# Nanobody design against a bacterial four helix bundle protein

Target, a bacterial four helix bundle protein: MDAWKEAMGLAESVYHSTRGYPVAERYGLTAQMRRAAISVPANIAEGFARRSSKELLQFLSIGAGSLSELDTLVELSSRLGLLEDVAELSRRVDRTSGLVMGLAASIERRVR

Starting nanobody, numbered sequentially along the chain: QVQLVESGGGLVQAGGSLRLSCAASGRTSDIDAVGWFRQAPGKERDIVAAIDPITGETYYADSVKGRFTISRDNAKNTVYLQMNSLKPEDTAVYYCNALLDIPGRGGEFDSWGQGTQVTVSS

Predicted structure:
């Protein structure tokens, strides 16, 4: 499952990139980013564990929301000077978002 | 994964001191930060202090600076909160949290203890 695999890779990258944040940010921005990042693959997996395409689409929507939050937090980290390789994380967020949205669109076409 | 047990709470007069302990077990090498939080009745859970278990870097909320000290004993996998010059407004349930630096198998990003009550009488 390409979306899930990319979401897992994104989450690992977020954990790696946030390890160097100051302690003052660990329970703010770091925790918030890690929570959003884990939410993406978790919701993809939960959606596929459900019995209906309607439920699957609901979980993918939650995952897409978490990706939007993460995109904002990556930008905020960049503006605060906390994140060195913003372009790489932004690229992975965009790629994961594209895979999640493409998967959702494919499911919507099949249930019509 | 990581289990946390708090201890050391109790009843103390204003101006007194308490030391809280947070004993960690399990995959403690996955811990990126340990934080103490508190929740007073009718209030949200607020950060009090945090420590990086590797570097020893600390953070304190403004309301406790100069009165509280967070520290770690690496040999015991235990984090302490020394609370001095206690005030009635410090009355709360105190919680320990471990922030994980690798995703948990169930999607966990942190772990909480069960809490310990601190009551400061005037």
């Amino acid at each position: 499952m390409d979306a899930w695999k990319e979401a897992m890779g994104l989450a690992e990258s977020v954990y790696h990139s946030t390890r160097g944040y100051p302690v003052a940010e660990r329970y703010g921005l770091t925790a918030q980013m890690r929570r959003a990042a884990i939410s993406v693959p978790a919701n993809i997996a939960e959606g596929f564990a459900r019995r209906s395409s309607k439920e699957l689409l609901q979980f993918l929507s939650i995952g897409a929301g978490s990706l939007s939050e993460l995109d904002t937090l990556v930008e905020l980290s960049s503006r605060l000077g906390l994140l060195e390789d913003v372009a790489e994380l932004s690229r992975r967020v965009d790629r994961t978002s594209g895979l999640v949205m493409g998967l959702a669109a494919s499911i919507e076409r099949r249930v019509r | 994964q990581v289990q946390l047990v708090e201890s050391g709470g109790g009843l103390v007069q204003a101006g007194g001191s308490l030391r809280l302990s947070c004993a960690a077990s399990g995959r403690t090498s996955d811990i990126d930060a340990v934080g103490w939080f508190r929740q007073a009745p009718g209030k949200e859970r607020d950060i009090v202090a945090a420590i990086d278990p590797i570097t020893g870097e600390t953070y304190y909320a403004d309301s406790v600076k100069g009165r509280f000290t967070i520290s770690r004993d690496n040999a015991k996998n235990t984090v302490y909160l020394q609370m001095n010059s206690l005030k009635p407004e410090d009355t709360a349930v105190y919680y320990c949290n471990a922030l994980l630096d690798i995703p948990g198998r169930g999607g966990e990003f942190d772990s909480w203890g069960q809490g310990t009550q601190v009551t400061v009488s005037s």

All structures and binding outcomes here were computed, and none was measured experimentally.

## Trial 1

With A to L at position 33, E to I at position 57 and D to L at position 101, predicted recognition of the target deteriorated sharply. The variant could not be placed reliably. Binder A33 had rested against target R26 and Y27, where leucine may have been too large, while E57 and D101 had hydrogen bonded to target V23 and R19. The parent sequence, meaning the best design so far, was kept, as it was whenever a trial brought no improvement.

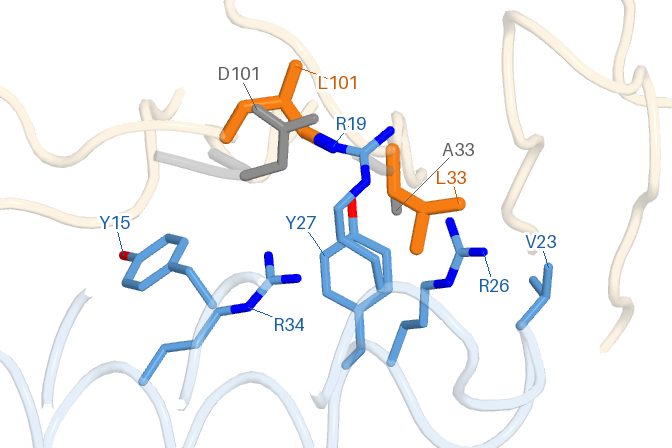
A to L at position 33 and D to L at position 101 near target R19, R26 and Y27, with old side chains gray, new ones orange and target residues blue. In every panel, a dashed line is a polar contact in that particular model; some don't hold up in repeat predictions, and the text doesn't count them.

## Trial 2

The binder with G to V at position 35, P to L at position 103 and E to F at position 108 was a far weaker predicted hit. No dependable complex emerged. Binder G35 had made a backbone hydrogen bond to target Y27, which valine might have crowded. Binder P103 had lain against target Y15 and I38, which E108 only grazed.

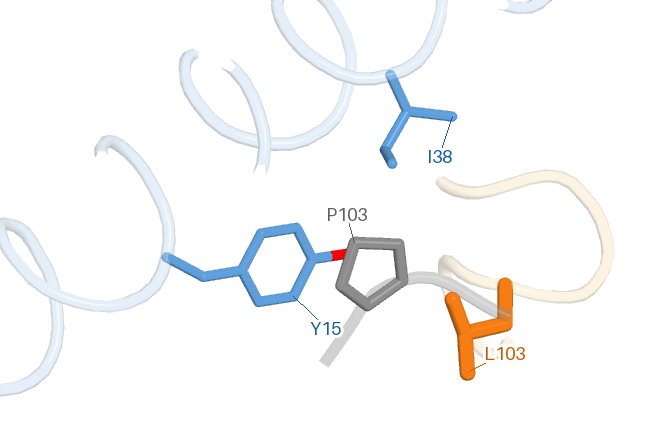
P to L at position 103, with target Y15 and I38.

## Trial 3

For D to A at position 32, V to M at position 34 and L to N at position 99, predicted affinity was sharply down. The binding mode was uncertain. Alanine could not replace binder D32's salt bridges to target R26 and R34, a plausible cost. Binder L99 had contacted target R26, Y27 and A31, while V34 was peripheral.

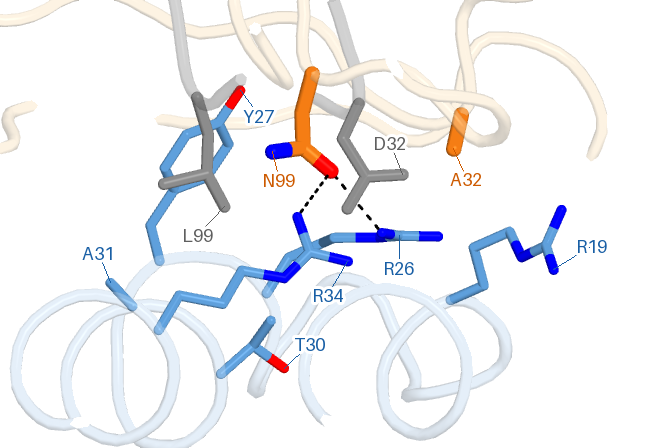
L to N at position 99 and D to A at position 32, with target R26, Y27, A31 and R34.

## Trial 4

With E to I at position 57, N to Y at position 97 and I to Y at position 102 installed, the binder was predicted to be greatly inferior. It found no convincing placement. Binder N97 had both hydrogen bonded to and nestled against target Y27, a fit tyrosine may have been too bulky to keep. Isoleucine also removed the carboxylate with which binder E57 had engaged the target V23 backbone.

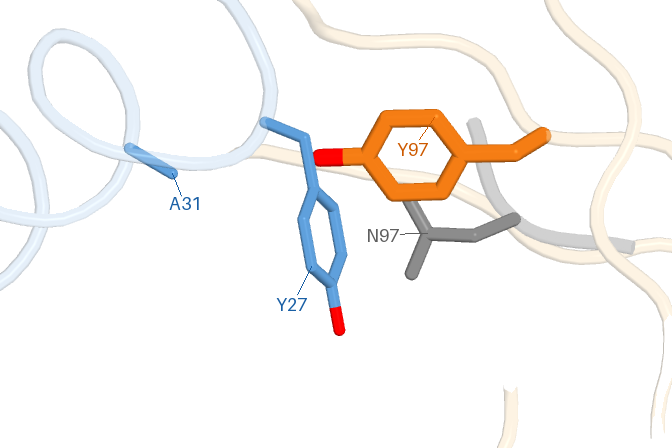
N to Y at position 97, with target Y27 and A31.

## Trial 5

As a result of L to I at position 99, I to R at position 102 and F to I at position 109, predicted affinity was gained. In CDR3, binder F109 had contacted only target R35, whereas I109 also reached A31 and R34, and neighboring binder D110 gained a salt bridge to R35. The smaller side chain perhaps sat better against this helix, although no mutation was isolated.

Binder I99 kept target R26 and Y27 but left A31, position 102 still only brushed target Y15, and binder A33 lost its backbone bond to target Y27. This variant became the parent sequence.

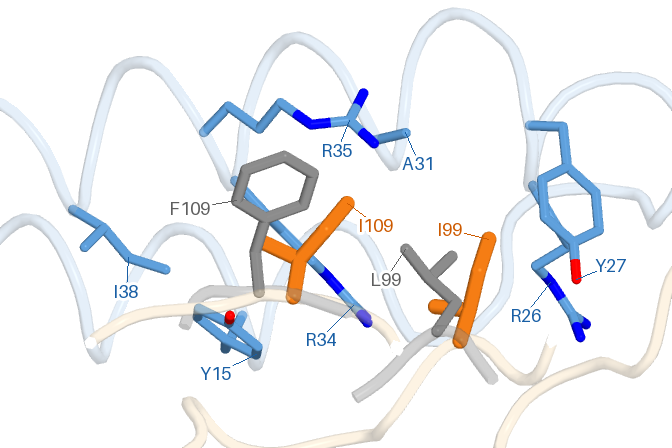
L to I at position 99 and F to I at position 109, with target R26, Y27, A31, R34 and R35.

## Trial 6

The modelled interface after D to R at position 32 and G to S at position 107 was much less stable. No reliable arrangement was found. Arginine put a positive charge where binder D32 had paired with target R26 and R34, making repulsion a likely contributor. Binder G107 had hardly met the target.

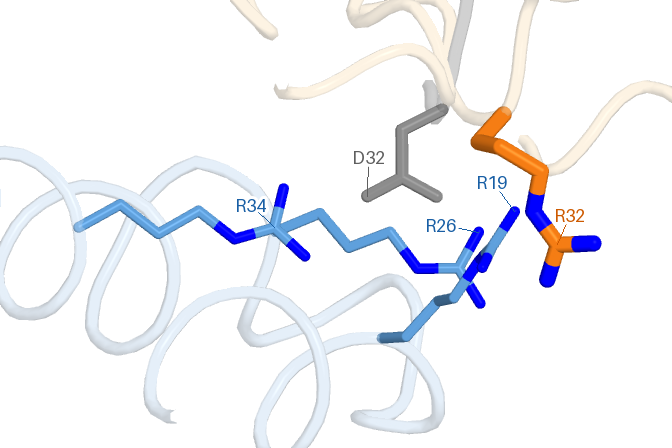
D to R at position 32, with target R19, R26 and R34.

## Trial 7

When D to G at position 32 and N to L at position 97 were made, predicted recognition worsened greatly. The complex was again unresolved. Glycine removed the acid facing the target arginines, and leucine could not supply a side-chain hydrogen bond to target Y27. Either loss might have mattered.

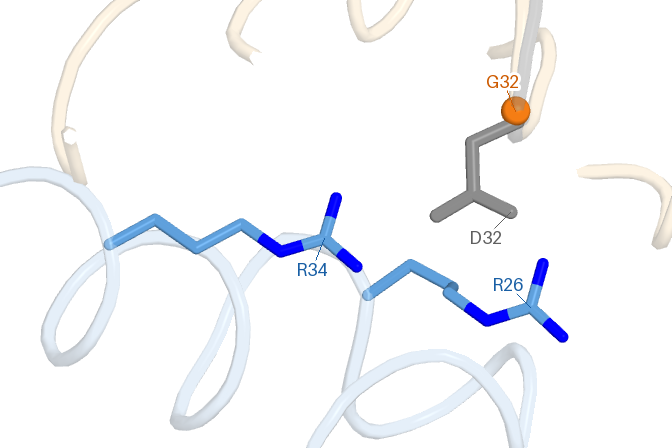
D to G at position 32, laid onto the earlier design's pose, with target R26 and R34.

## Trial 8

The binder carrying R to V at position 102 and P to F at position 103 was predicted to be a much weaker hit. Binder F103 spread across target M8, A11, E12 and Y15 but left I38, and V102 made no lasting contact. Binder L100 lost its backbone bond to target R34, while I109 traded target A31 and R34 for I38. The new aromatic contacts seemingly came at the cost of shifting CDR3.

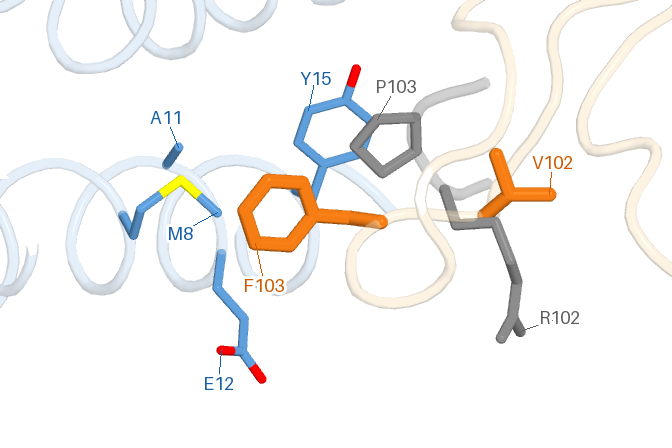
P to F at position 103 and R to V at position 102, with the old binder laid onto the new pose beside target M8, A11, E12 and Y15.

## Trial 9

For Y to H at position 59 and I to S at position 99, predicted affinity was about flat. Binder H59 kept target A24 but lost V23, as did E57's hydrogen bond. Binder S99 gave up target R26, yet both its backbone and that of binder A33 bonded to target Y27, possibly compensating. The parent sequence stayed.

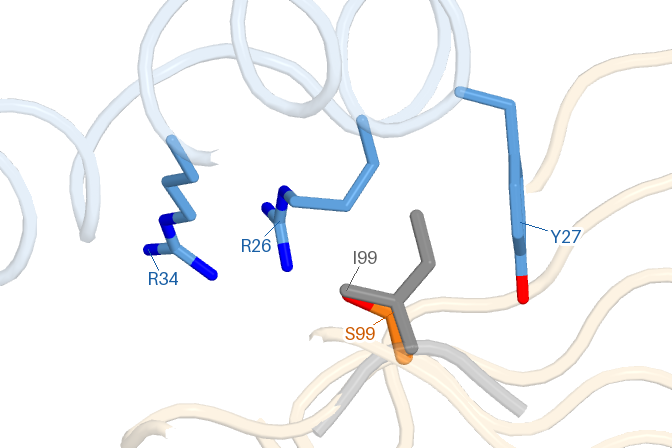
I to S at position 99, with target R26, Y27 and R34.

## Trial 10

With I to L at position 99 and D to P at position 101 installed, the binder proved superior in the prediction. The restored leucine touched target R26 and Y27, as isoleucine had, and binder A33 regained its contact and backbone bond with Y27. Binder D101 had been only loosely engaged in the parent sequence, whereas P101 made a backbone hydrogen bond to target R19. Proline may have held the loop in a suitable shape, though the credit could not be divided. Both mutations entered the parent sequence.

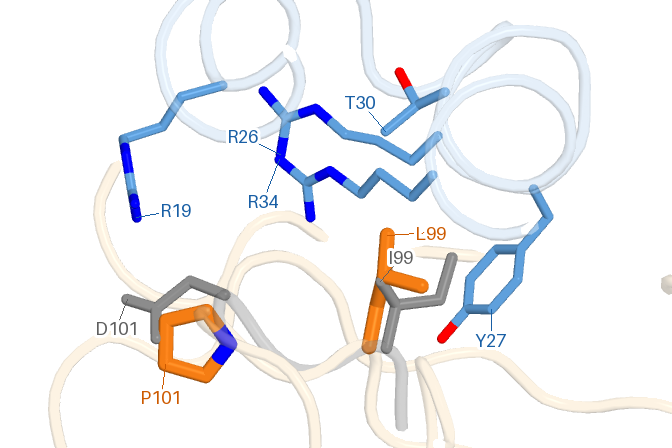
I to L at position 99 and D to P at position 101, with target R19, R26, Y27 and R34.

## Trial 11

Following D to G at position 30, D to E at position 32 and L to V at position 100, much predicted affinity was lost. Binder D32 had by now bridged target R19 and R34, but the longer glutamate kept only the R34 bridge. Binder V100 lost the backbone bond to target R34, and I109 came away from target A31, R34 and R35. Position 30 had no persistent contact in either form.

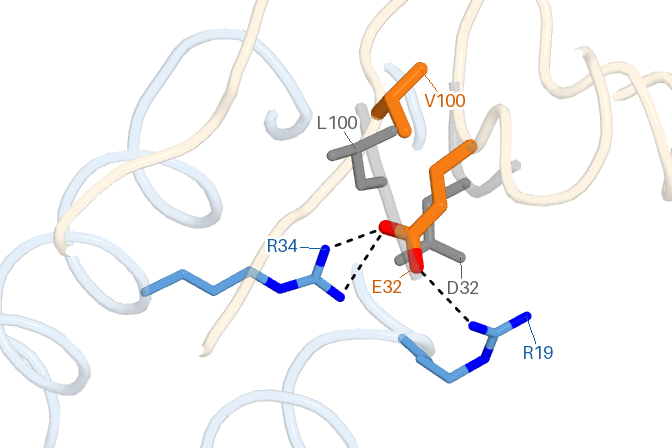
D to E at position 32 and L to V at position 100, with target R19 and R34.

## Trial 12

The interface after A to P at position 50, L to I at position 100 and G to S at position 107 was computed to be far less stable. Binder P50 kept target Y27 and added V23, but binder Y59 lost V23. Binder I100 lacked the bond to target R34, perhaps because branching near the backbone, as in valine, altered the loop. Position 107 stayed marginal.

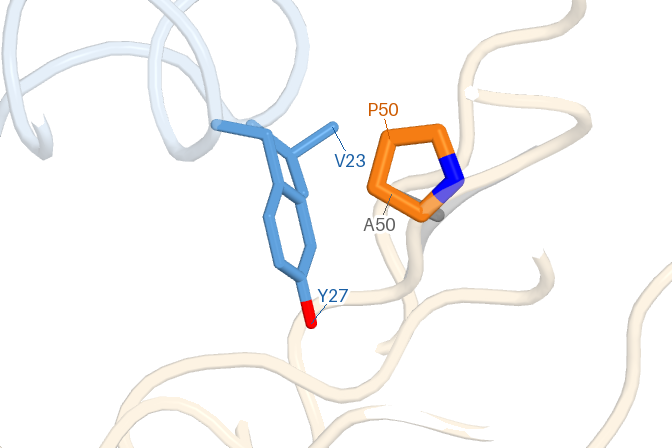
A to P at position 50, with target V23 and Y27.

## Trial 13

Once D to W at position 32 and R to M at position 102 were made, predicted recognition fell steeply. Binder W32 lay across target R19, R26, T30 and R34 and bonded to the R19 backbone, but could form no salt bridges. Binder L100 also lost its bond to target R34, while position 102 remained peripheral. Broader contact apparently did not replace charge pairing.

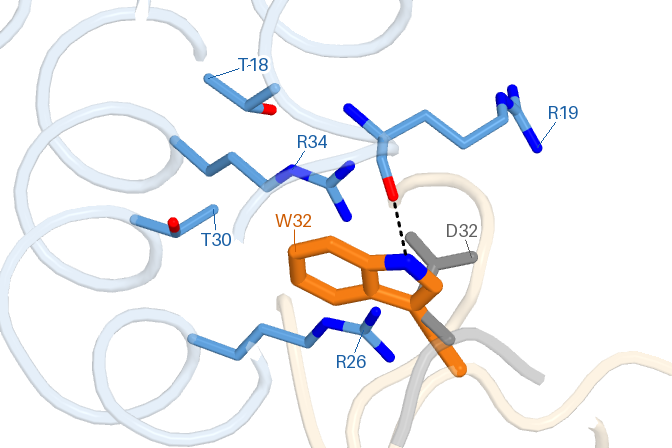
D to W at position 32, with target R19, R26, T30 and R34.

## Trial 14

The binder with A to F at position 33 and P to F at position 103 was a far poorer predicted hit. It had no trustworthy placement. Like leucine earlier, phenylalanine may have overfilled binder A33's space beside target R26 and Y27. However, F103 had also appeared in a much weaker variant, so the cause remained ambiguous.

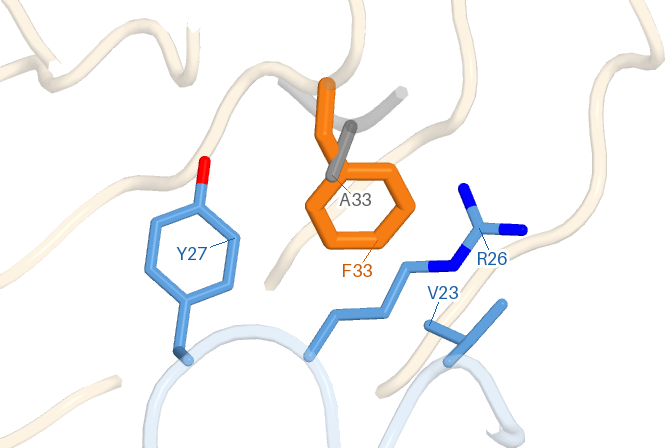
A to F at position 33, with target V23, R26 and Y27.

## Trial 15

For L to V at position 99 and P to F at position 101, predicted affinity was far down. Binder V99 kept target Y27 but not R26, and F101 leaned on target R19 without the backbone bond. Binder A33 lost target Y27 and E57 lost its bond to target V23, although D32 gained a bridge to target R26. Since a small serine had been tolerated at 99, the size of valine alone seemed an unlikely explanation.

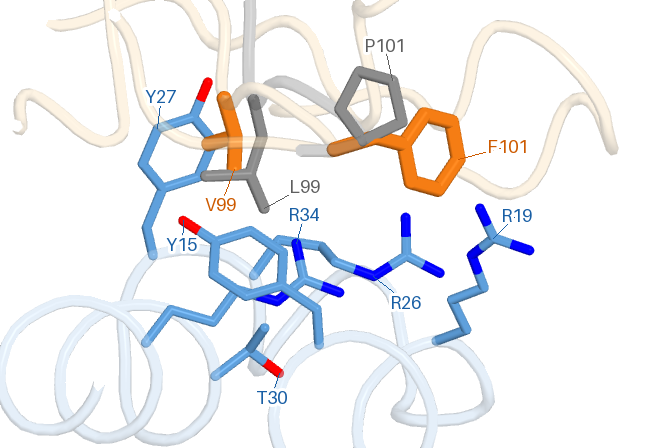
L to V at position 99 and P to F at position 101, with target R19, R26 and Y27.

## Trial 16

With R to L at position 102 and P to Y at position 103 installed, the binder was predicted to be inferior. Binder L102 reached target A11, E12 and Y15, but Y103 abandoned proline's contacts with target Y15 and I38. Binder I109 gained target I38 while L100 lost its bond to target R34, again suggesting a displaced loop.

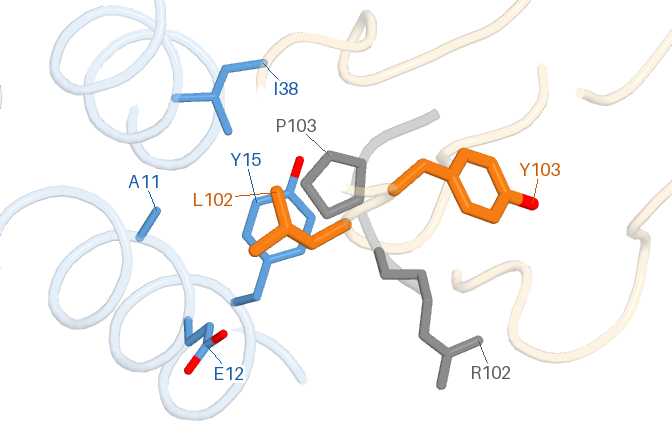
R to L at position 102 and P to Y at position 103, with target A11, E12, Y15 and I38.

## Trial 17

As a result of Y to S at position 59 and L to I at position 100, predicted affinity was lost. Binder S59 still contacted target V23 and A24, though with a smaller side chain. Binder I100 again failed to keep the backbone bond to target R34, the clearest structural change.

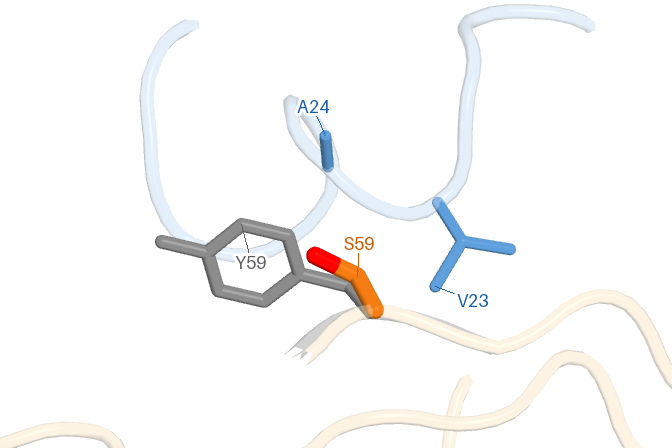
Y to S at position 59, with target V23 and A24.

## Trial 18

The predicted interface after D to N at position 52 and I to L at position 109 was much less stable. Neutral binder N52 lost the salt bridge to target R26, and L109 exchanged target A31 for I38. Binder L100's bond to target R34 and D110's bridge to target R35 also disappeared. Both mutations were conservative, so exact charge or shape probably mattered.

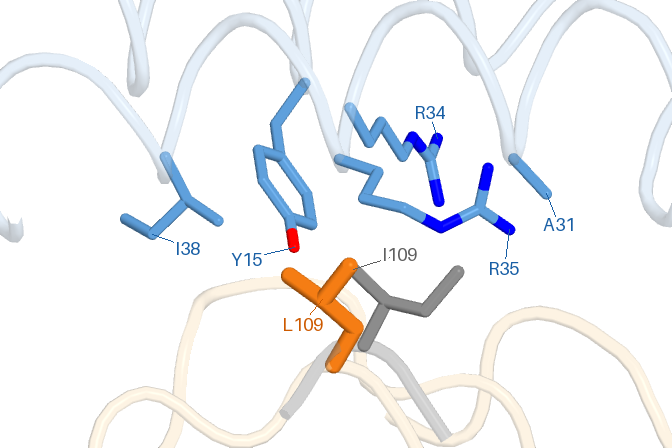
I to L at position 109, with target A31, R34, R35 and I38.

## Trial 19

When Y to R at position 59, L to Q at position 100 and D to I at position 110 were made, predicted recognition deteriorated severely. No credible complex was obtained. Arginine brought charge to binder Y59's site on nonpolar target V23 and A24, and isoleucine removed the acid paired with target R35. Glutamine's effect on the backbone bond to target R34 was unknown.

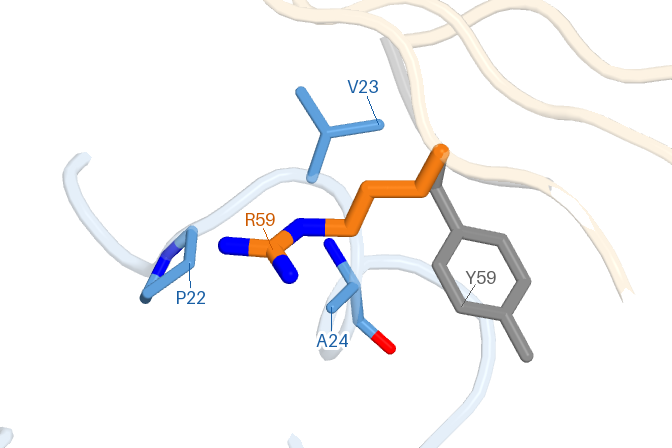
Y to R at position 59, laid onto the earlier design's pose, with target P22, V23 and A24.

## The best design and what the predictions favored

The best design came from trial 10: QVQLVESGGGLVQAGGSLRLSCAASGRTSDIDAVGWFRQAPGKERDIVAAIDPITGETYYADSVKGRFTISRDNAKNTVYLQMNSLKPEDTAVYYCNALLPRPGRGGEIDSWGQGTQVTVSS

It carried D to P at position 101, I to R at position 102 and F to I at position 109. Its interface was modelled with confidence, and it was predicted to bind far better than the start.

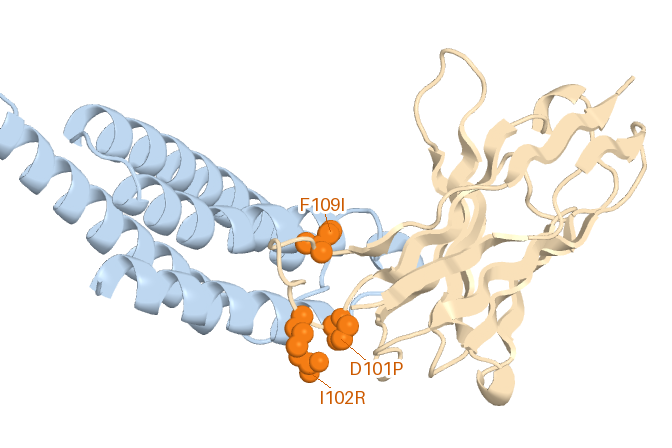
The whole final complex, with the target pale blue, the binder pale orange and side chains that differ from the start as orange spheres.

Every trial combined mutations, so preferences at single positions remained inferences. The predictions favored enclosing target loop residue Y27 with small binder residues at 33, 35 and 50, polar N97, and hydrophobic F37, I47 and L99. They favored acids facing the target arginines: D32 for R19 and R34, D52 for R26 and D110 for R35. Binder E57 and Y59 covered the patch at target V23 and A24.

In CDR3, the predictions favored L100 and P101 for backbone bonds to target R34 and R19, compact P103 against target Y15 and I38, and I109 along target A31, R34 and R35. They argued against replacing the acids, adding bulk around target Y27, putting valine or isoleucine at binder position 100, and accepting new hydrophobic contacts at 102 or 103 that cost the backbone bond to target R34.